# Designing a minibinder against a DUF4911 protein

The target was a DUF4911 domain-containing protein from Nitrospinota.

Target sequence: MQPPHTDSVQWILEVEPKDIAYIVGTFEAYDGLAVVRTLDPKRGHIELMITPDFESDVASVVEALSREIPVQILSR

Starting minibinder: QEESFDFTKYFKMDKETLKRALRLLFIIAKATGKPSAKTIGKNVIKLAKRFGKNKKAADELKKAYKKLGEKGFKKAFLNFIN

Backbone model:
């Protein structure tokens, strides 16, 4: 028997605080890509818990988003 | 001159923030597959559940989606985020 949740992938992003609400809300509109929450609203820290099959898709999203707004990957 | 569809009537965000949100929605759609008109419509309506001007905004936007049709809604969406 294999543990069902050991393969979730965590990314922590830093964005400007003004961008948190729409980033979190927009990711939530897409079921199944990642579970998203705000870790620190004042520092702009967002956690993505990514289904492993979609990690490359999330990487593409973050890359495209970084061309429009400041985004840093603090942890992946 | 073609009729413009005003997404800002359905959301409590200002226009600039809404454009950024909808652009991100499109970025996600492209990254996860084909950005179909149906997927765009569904996810814009879901966004209105969180950021709608009132509790009926998502339902009103769903009615607008049905009136415009899938292709009309996607066209309005692309024009707005452009």
């Amino acid at each position: 028997m294999q543990p069902p949740h050991t393969d979730s992938v965590q990314w922590i992003l830093e964005v400007e605080p003004k961008d948190i609400a729409y980033i979190v809300g927009t990711f939530e509109a897409y079921d199944g890509l990642a579970v998203v929450r705000t870790l620190d609203p004042k520092r702009g820290h967002i956690e993505l818990m990514i289904t492993p099959d979609f990690e490359s898709d999330v990487a593409s999203v973050v890359e495209a988003l970084s061309r429009e707004i400041p985004v840093q990957i603090l942890s992946r | 001159q073609e009729e413009s569809f005003d997404f800002t009537k359905y959301f409590k965000m200002d226009k600039e923030t809404l454009k950024r949100a909808l652009r991100l929605l499109f970025i996600i759609a492209k990254a996860t597959g084909k950005p179909s008109a149906k997927t765009i419509g569904k996810n814009v309506i879901k966004l209105a559940k969180r950021f709608g001007k009132n509790k009926k905004a998502a339902d009103e936007l769903k009615k607008a989606y049905k009136k415009l049709g899938e292709k009309g809604f996607k066209k309005a969406f692309l024009n707005f985020i452009n």

All structures and outcomes described here were predicted by a structural model and, though plausible, have not been verified by experiment.

1. The first design added I28L, A31K and N43R to the starting binder, the initial template. I28 had rested against target F27, Y30 and V61, A31 had grazed target D57, S60 and V61, and N43 had hydrogen-bonded to target Y30. Predicted affinity fell sharply. The model could not place the binder reliably, and no single substitution could be blamed.

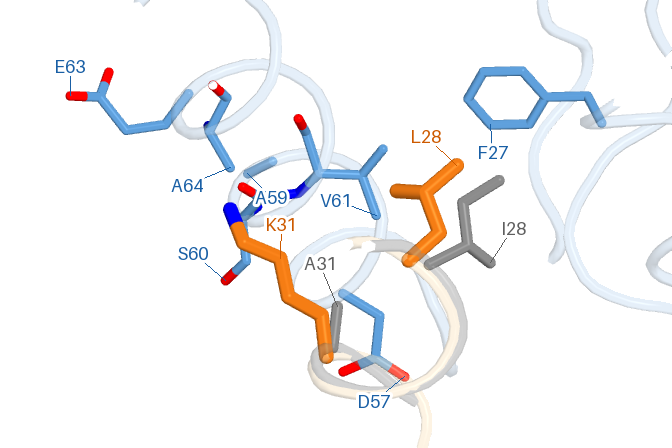
I28L and A31K overlaid on the template's pose near target F27, D57 and V61, with old side chains gray, new ones orange and target residues blue. In every panel, a dashed line is a polar contact in that particular model; the text follows the consensus of the predictions, so the two can differ.

2. N43V changed only the asparagine in the binder's second helix that bonded to target Y30. It was predicted to destabilize the complex. Valine touched target A29 and Y30 but could not form the hydrogen bond, and its branched shape may have fitted poorly.

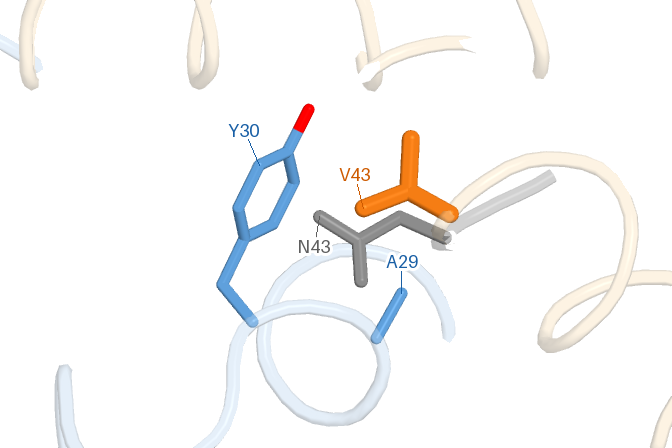
N43V beside target A29 and Y30.

3. N43Q kept the amide that had met target Y30 but lengthened the side chain by a carbon. By the model, this design was far less likely to bind. Glutamine still touched Y30, but its hydrogen bond went to the backbone of target A29, suggesting that the extra reach did not suit the site.

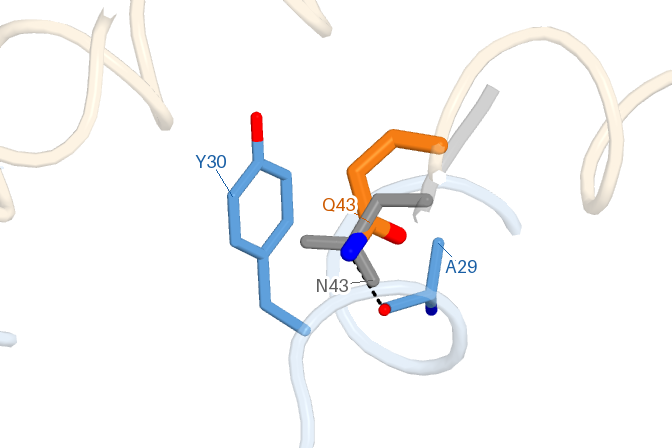
N43Q with target A29 and Y30.

4. Next came A21T, A31K and G41A. Binder A21 had leaned on target Y22, A31 had skimmed target D57, S60 and V61, and G41 had no consistent partner. The combination was predicted to be severely damaging. No dependable bound structure emerged, so contacts could not explain the result.

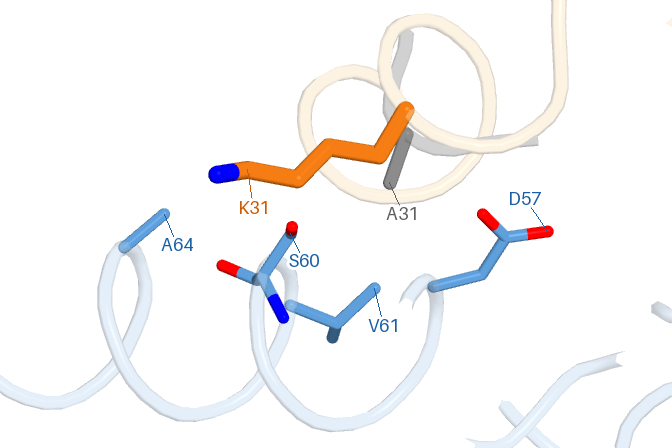
A31K overlaid on the template's pose near target D57, S60, V61 and A64.

5. Q1N, I27L and N43A were made together. Q1 had no steady contact, I27 had lain against target V61 and A64, and N43 had bonded to target Y30. Predicted affinity increased, and this design became the template. L27 kept the contact with A64, A43 sat against Y30, and binder K46 gained a hydrogen bond to the backbone of target E28. A small residue at 43 may have let the second helix settle better, although its contribution was not isolated.

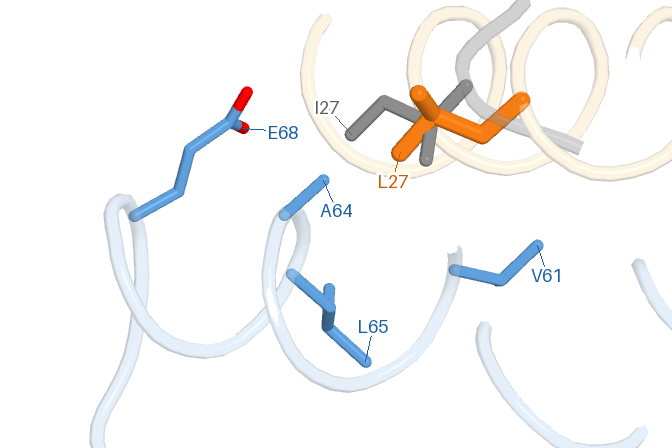
I27L among target V61, A64, L65 and E68.

6. R23V replaced an arginine in the binder's first helix that only brushed target E68. The substitution was predicted to destabilize the complex strongly. Valine grazed E68 too, so the contacts did not explain the drop. Putting a nonpolar group beside a carboxylate may have been unfavorable.

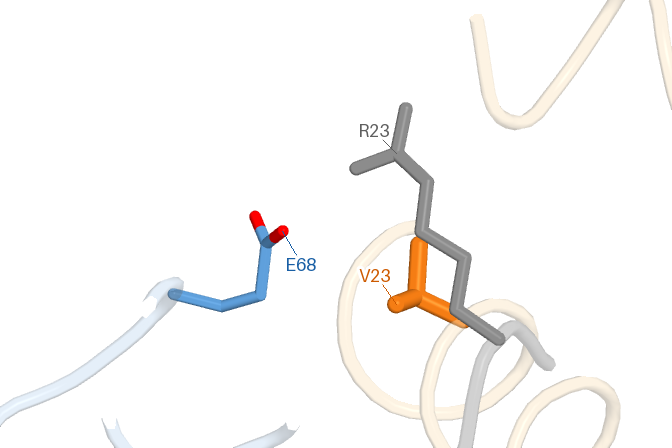
R23V next to target E68.

7. R23Y, L27F and T32Y put aromatic rings along the first helix. R23 had been near target E68, L27 against target A64, and T32 against target Y30 and L33. Binding became much less likely in the model, which found no convincing arrangement for the pair. Crowding was a possible cause, but it could not be traced to one ring.

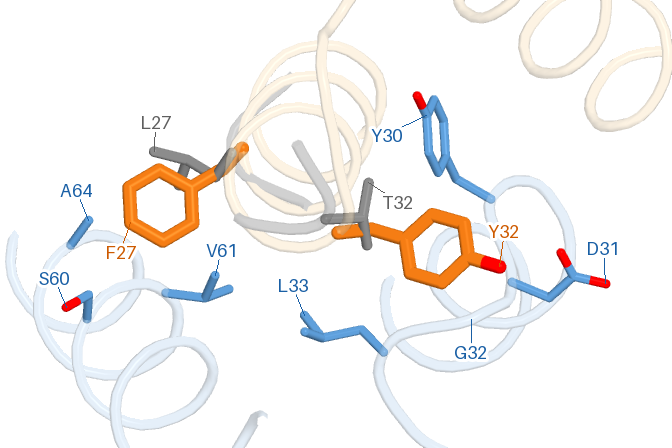
T32Y and L27F overlaid on the template's pose near target Y30, L33, V61 and A64.

8. This design combined A29M, A43W and K46F. Both binder alanines had contacted target Y30, while K46 had touched target A29 and bonded to the backbone of target E28. A large decrease in predicted affinity followed. W43 lay against target A29 and Y30, but M29 and F46 made only glancing contact. The lost lysine bond and the added bulk around Y30 may both have mattered.

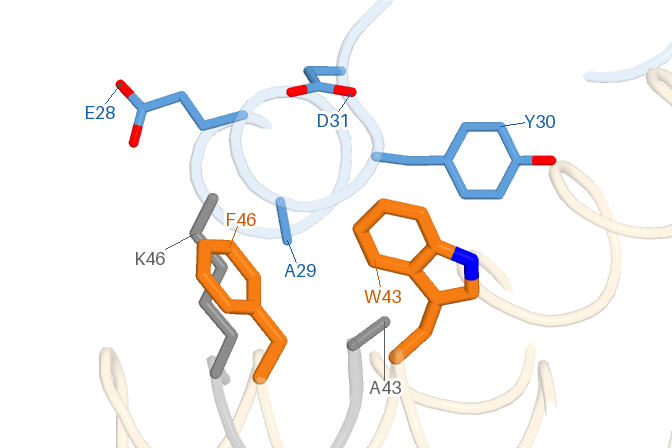
A43W and K46F facing target E28, A29, Y30 and D31.

9. I28M altered a first-helix residue nestled among target T26, F27, Y30 and L33. It was predicted to stabilize the complex and was carried into the template. Methionine kept those neighbors and also reached target V61, probably because its longer, unbranched chain could follow the largely hydrophobic pocket. Elsewhere, binder T32 gained a hydrogen bond to target Y30, and binder K42 a salt bridge to target D31.

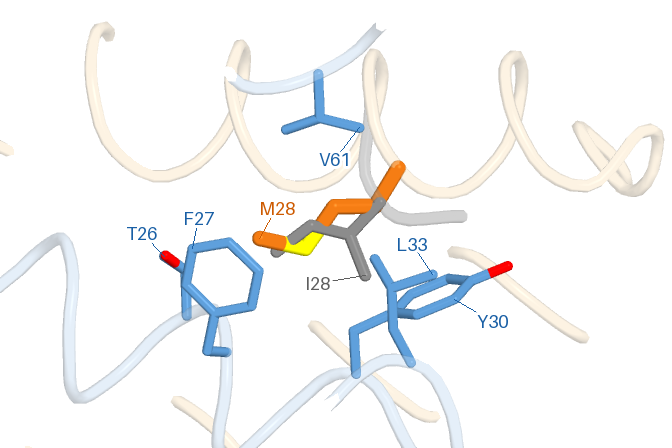
I28M surrounded by target T26, F27, Y30, L33 and V61.

10. A43S added a hydroxyl to an alanine that now only skimmed target A29 and Y30. The change was predicted to be tolerated, with no clear gain, so the template kept alanine. Serine made the same light contacts, consistent with a site where small size mattered more than polarity.

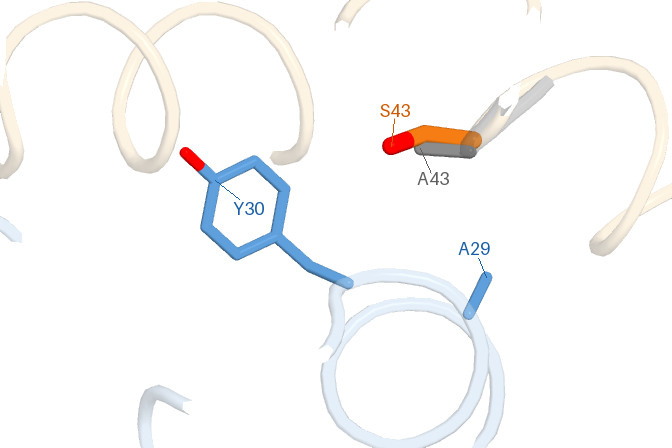
A43S near target A29 and Y30.

11. A21Q, K34H and K42N came together. Binder A21 had rested on target Y22, the loop residue K34 had grazed target Y30, and K42 had paired with target D31. The set was predicted to be highly damaging. Q21 hydrogen-bonded to target T26 and the backbone of Y22, but H34 and N42 had no steady partners, and binder T17 and L24 lost touch with target Y22 and I23, respectively. The new bonds apparently could not offset the lost salt bridge and packing.

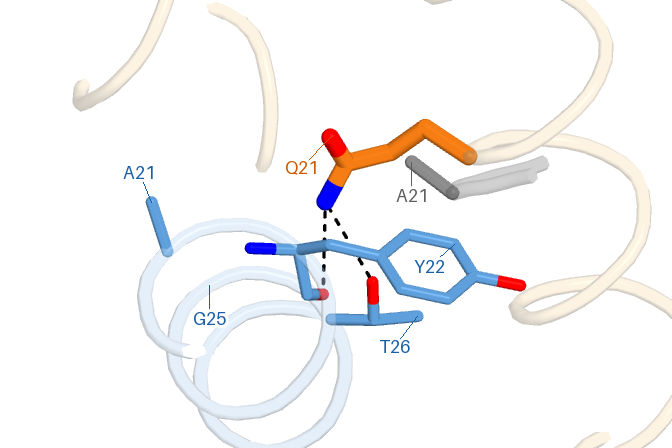
Binder A21Q opposite target A21, Y22, G25 and T26.

12. R20E, R23L and R50V each replaced an arginine. R20 had lain on target Y22 and I69, R23 had brushed target E68, and R50 had covered target G25 while forming a salt bridge with target E28. Predicted affinity dropped steeply, and the binder's position was uncertain. Losing so much positive charge may have been costly against this acidic surface.

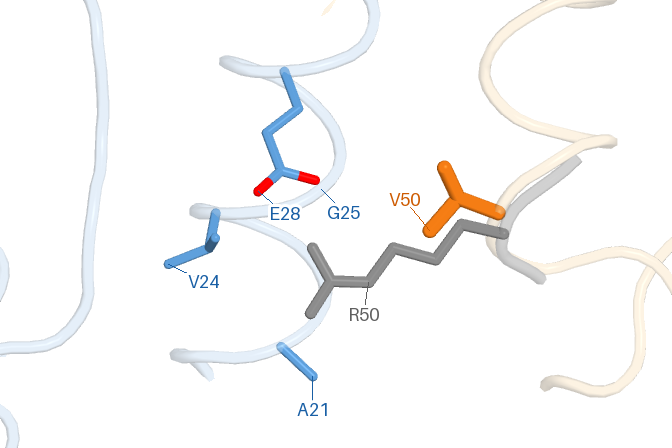
R50V overlaid on the template's pose near target A21, V24, G25 and E28.

13. A31Y placed a large ring where alanine had touched target D57. By the model, binding was about as likely as before, and the template was retained. Tyrosine lay against target S60 and V61 instead, seemingly an even trade.

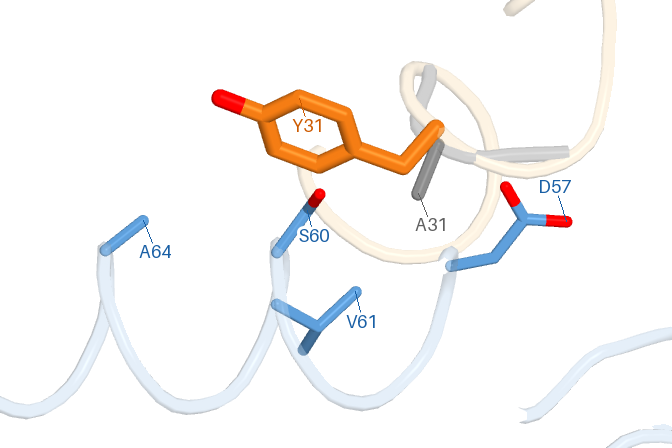
A31Y alongside target D57, S60, V61 and A64.

14. A31L swapped the same alanine beside target D57 for leucine. Predicted affinity decreased. Leucine touched target D57 and S60, and binder R20 gained a salt bridge to target E68, but binder L24, L27 and K42 lost their respective links to target I23, A64 and D31. Since tyrosine had been tolerated, this rearrangement was a likelier cause than size alone.

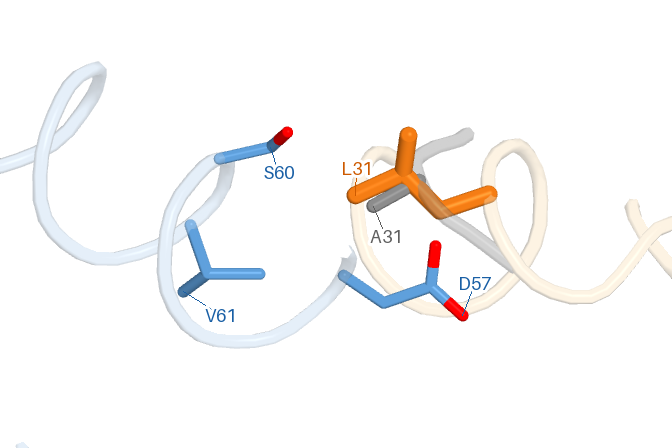
A31L with target D57, S60 and V61.

15. F51M replaced a second-helix ring that had covered target G25. Predicted affinity was essentially unchanged, and the template kept phenylalanine. Methionine contacted target A21 and Y22, while binder K46 lost its bond to the backbone of target E28. Either hydrophobic side chain seemed able to serve this patch.

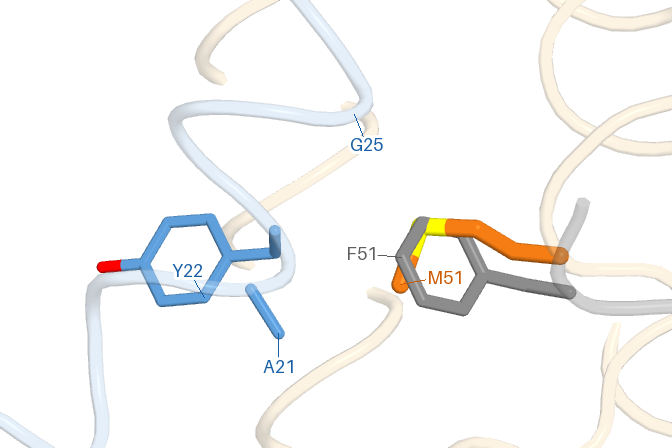
F51M facing target A21, Y22 and G25.

16. R23N put a short, neutral amide where arginine had grazed target E68. It was predicted to neither stabilize nor destabilize the complex appreciably, and was not carried forward. Asparagine hydrogen-bonded to E68. Together with R23V, this suggested that the position needed polarity more than positive charge.

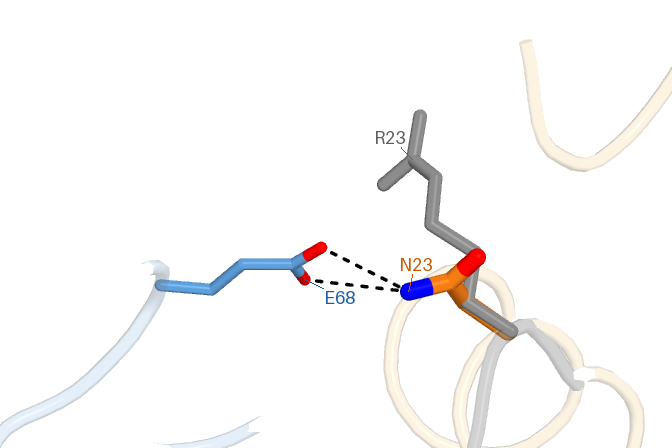
R23N beside target E68.

The best overall was design 9, carrying Q1N, I27L, I28M and N43A. By the model, it was far more likely to bind than the starting binder, and its interface was predicted with confidence.

Final sequence: NEESFDFTKYFKMDKETLKRALRLLFLMAKATGKPSAKTIGKAVIKLAKRFGKNKKAADELKKAYKKLGEKGFKKAFLNFIN

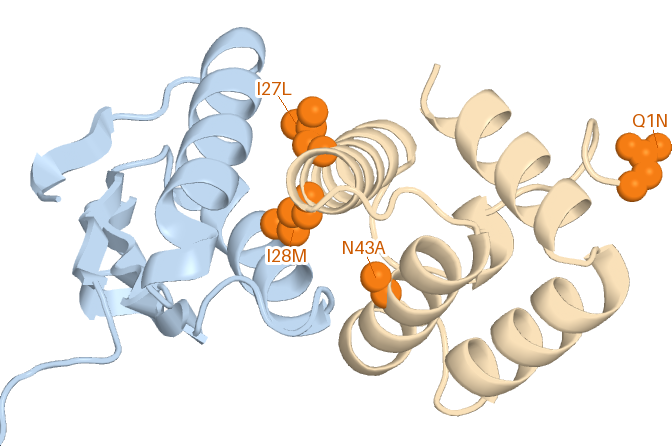
The whole final complex, with the target pale blue, the binder pale orange and the side chains that differ from the start as orange spheres.

The predictions favored a binder whose first helix laid hydrophobic side chains across the target: L24 on target I23, T26 and L65, L25 on T26, and L27 on A64. The clearest single gain was a flexible methionine at binder position 28, reaching from target F27 and Y30 to V61. Binder T17, R20 and A21 gathered around target Y22, while binder T32 hydrogen-bonded to target Y30.

On the second helix, the favored design had hydrophobic L47 and F51 over target G25, with methionine an acceptable alternative at 51. Positively charged binder K42, K46 and R50 paired with target D31 and E28. Every design that removed one of these fared much worse in the model, though always alongside other substitutions.

The predictions also favored a small alanine or serine at binder position 43, a polar arginine or asparagine at 23, and alanine or tyrosine at 31. They argued against valine or glutamine at 43, valine at 23 and leucine at 31. Lysine at 31, and arginine or tryptophan at 43, appeared only in combinations predicted to be damaging, so the case against them was less direct.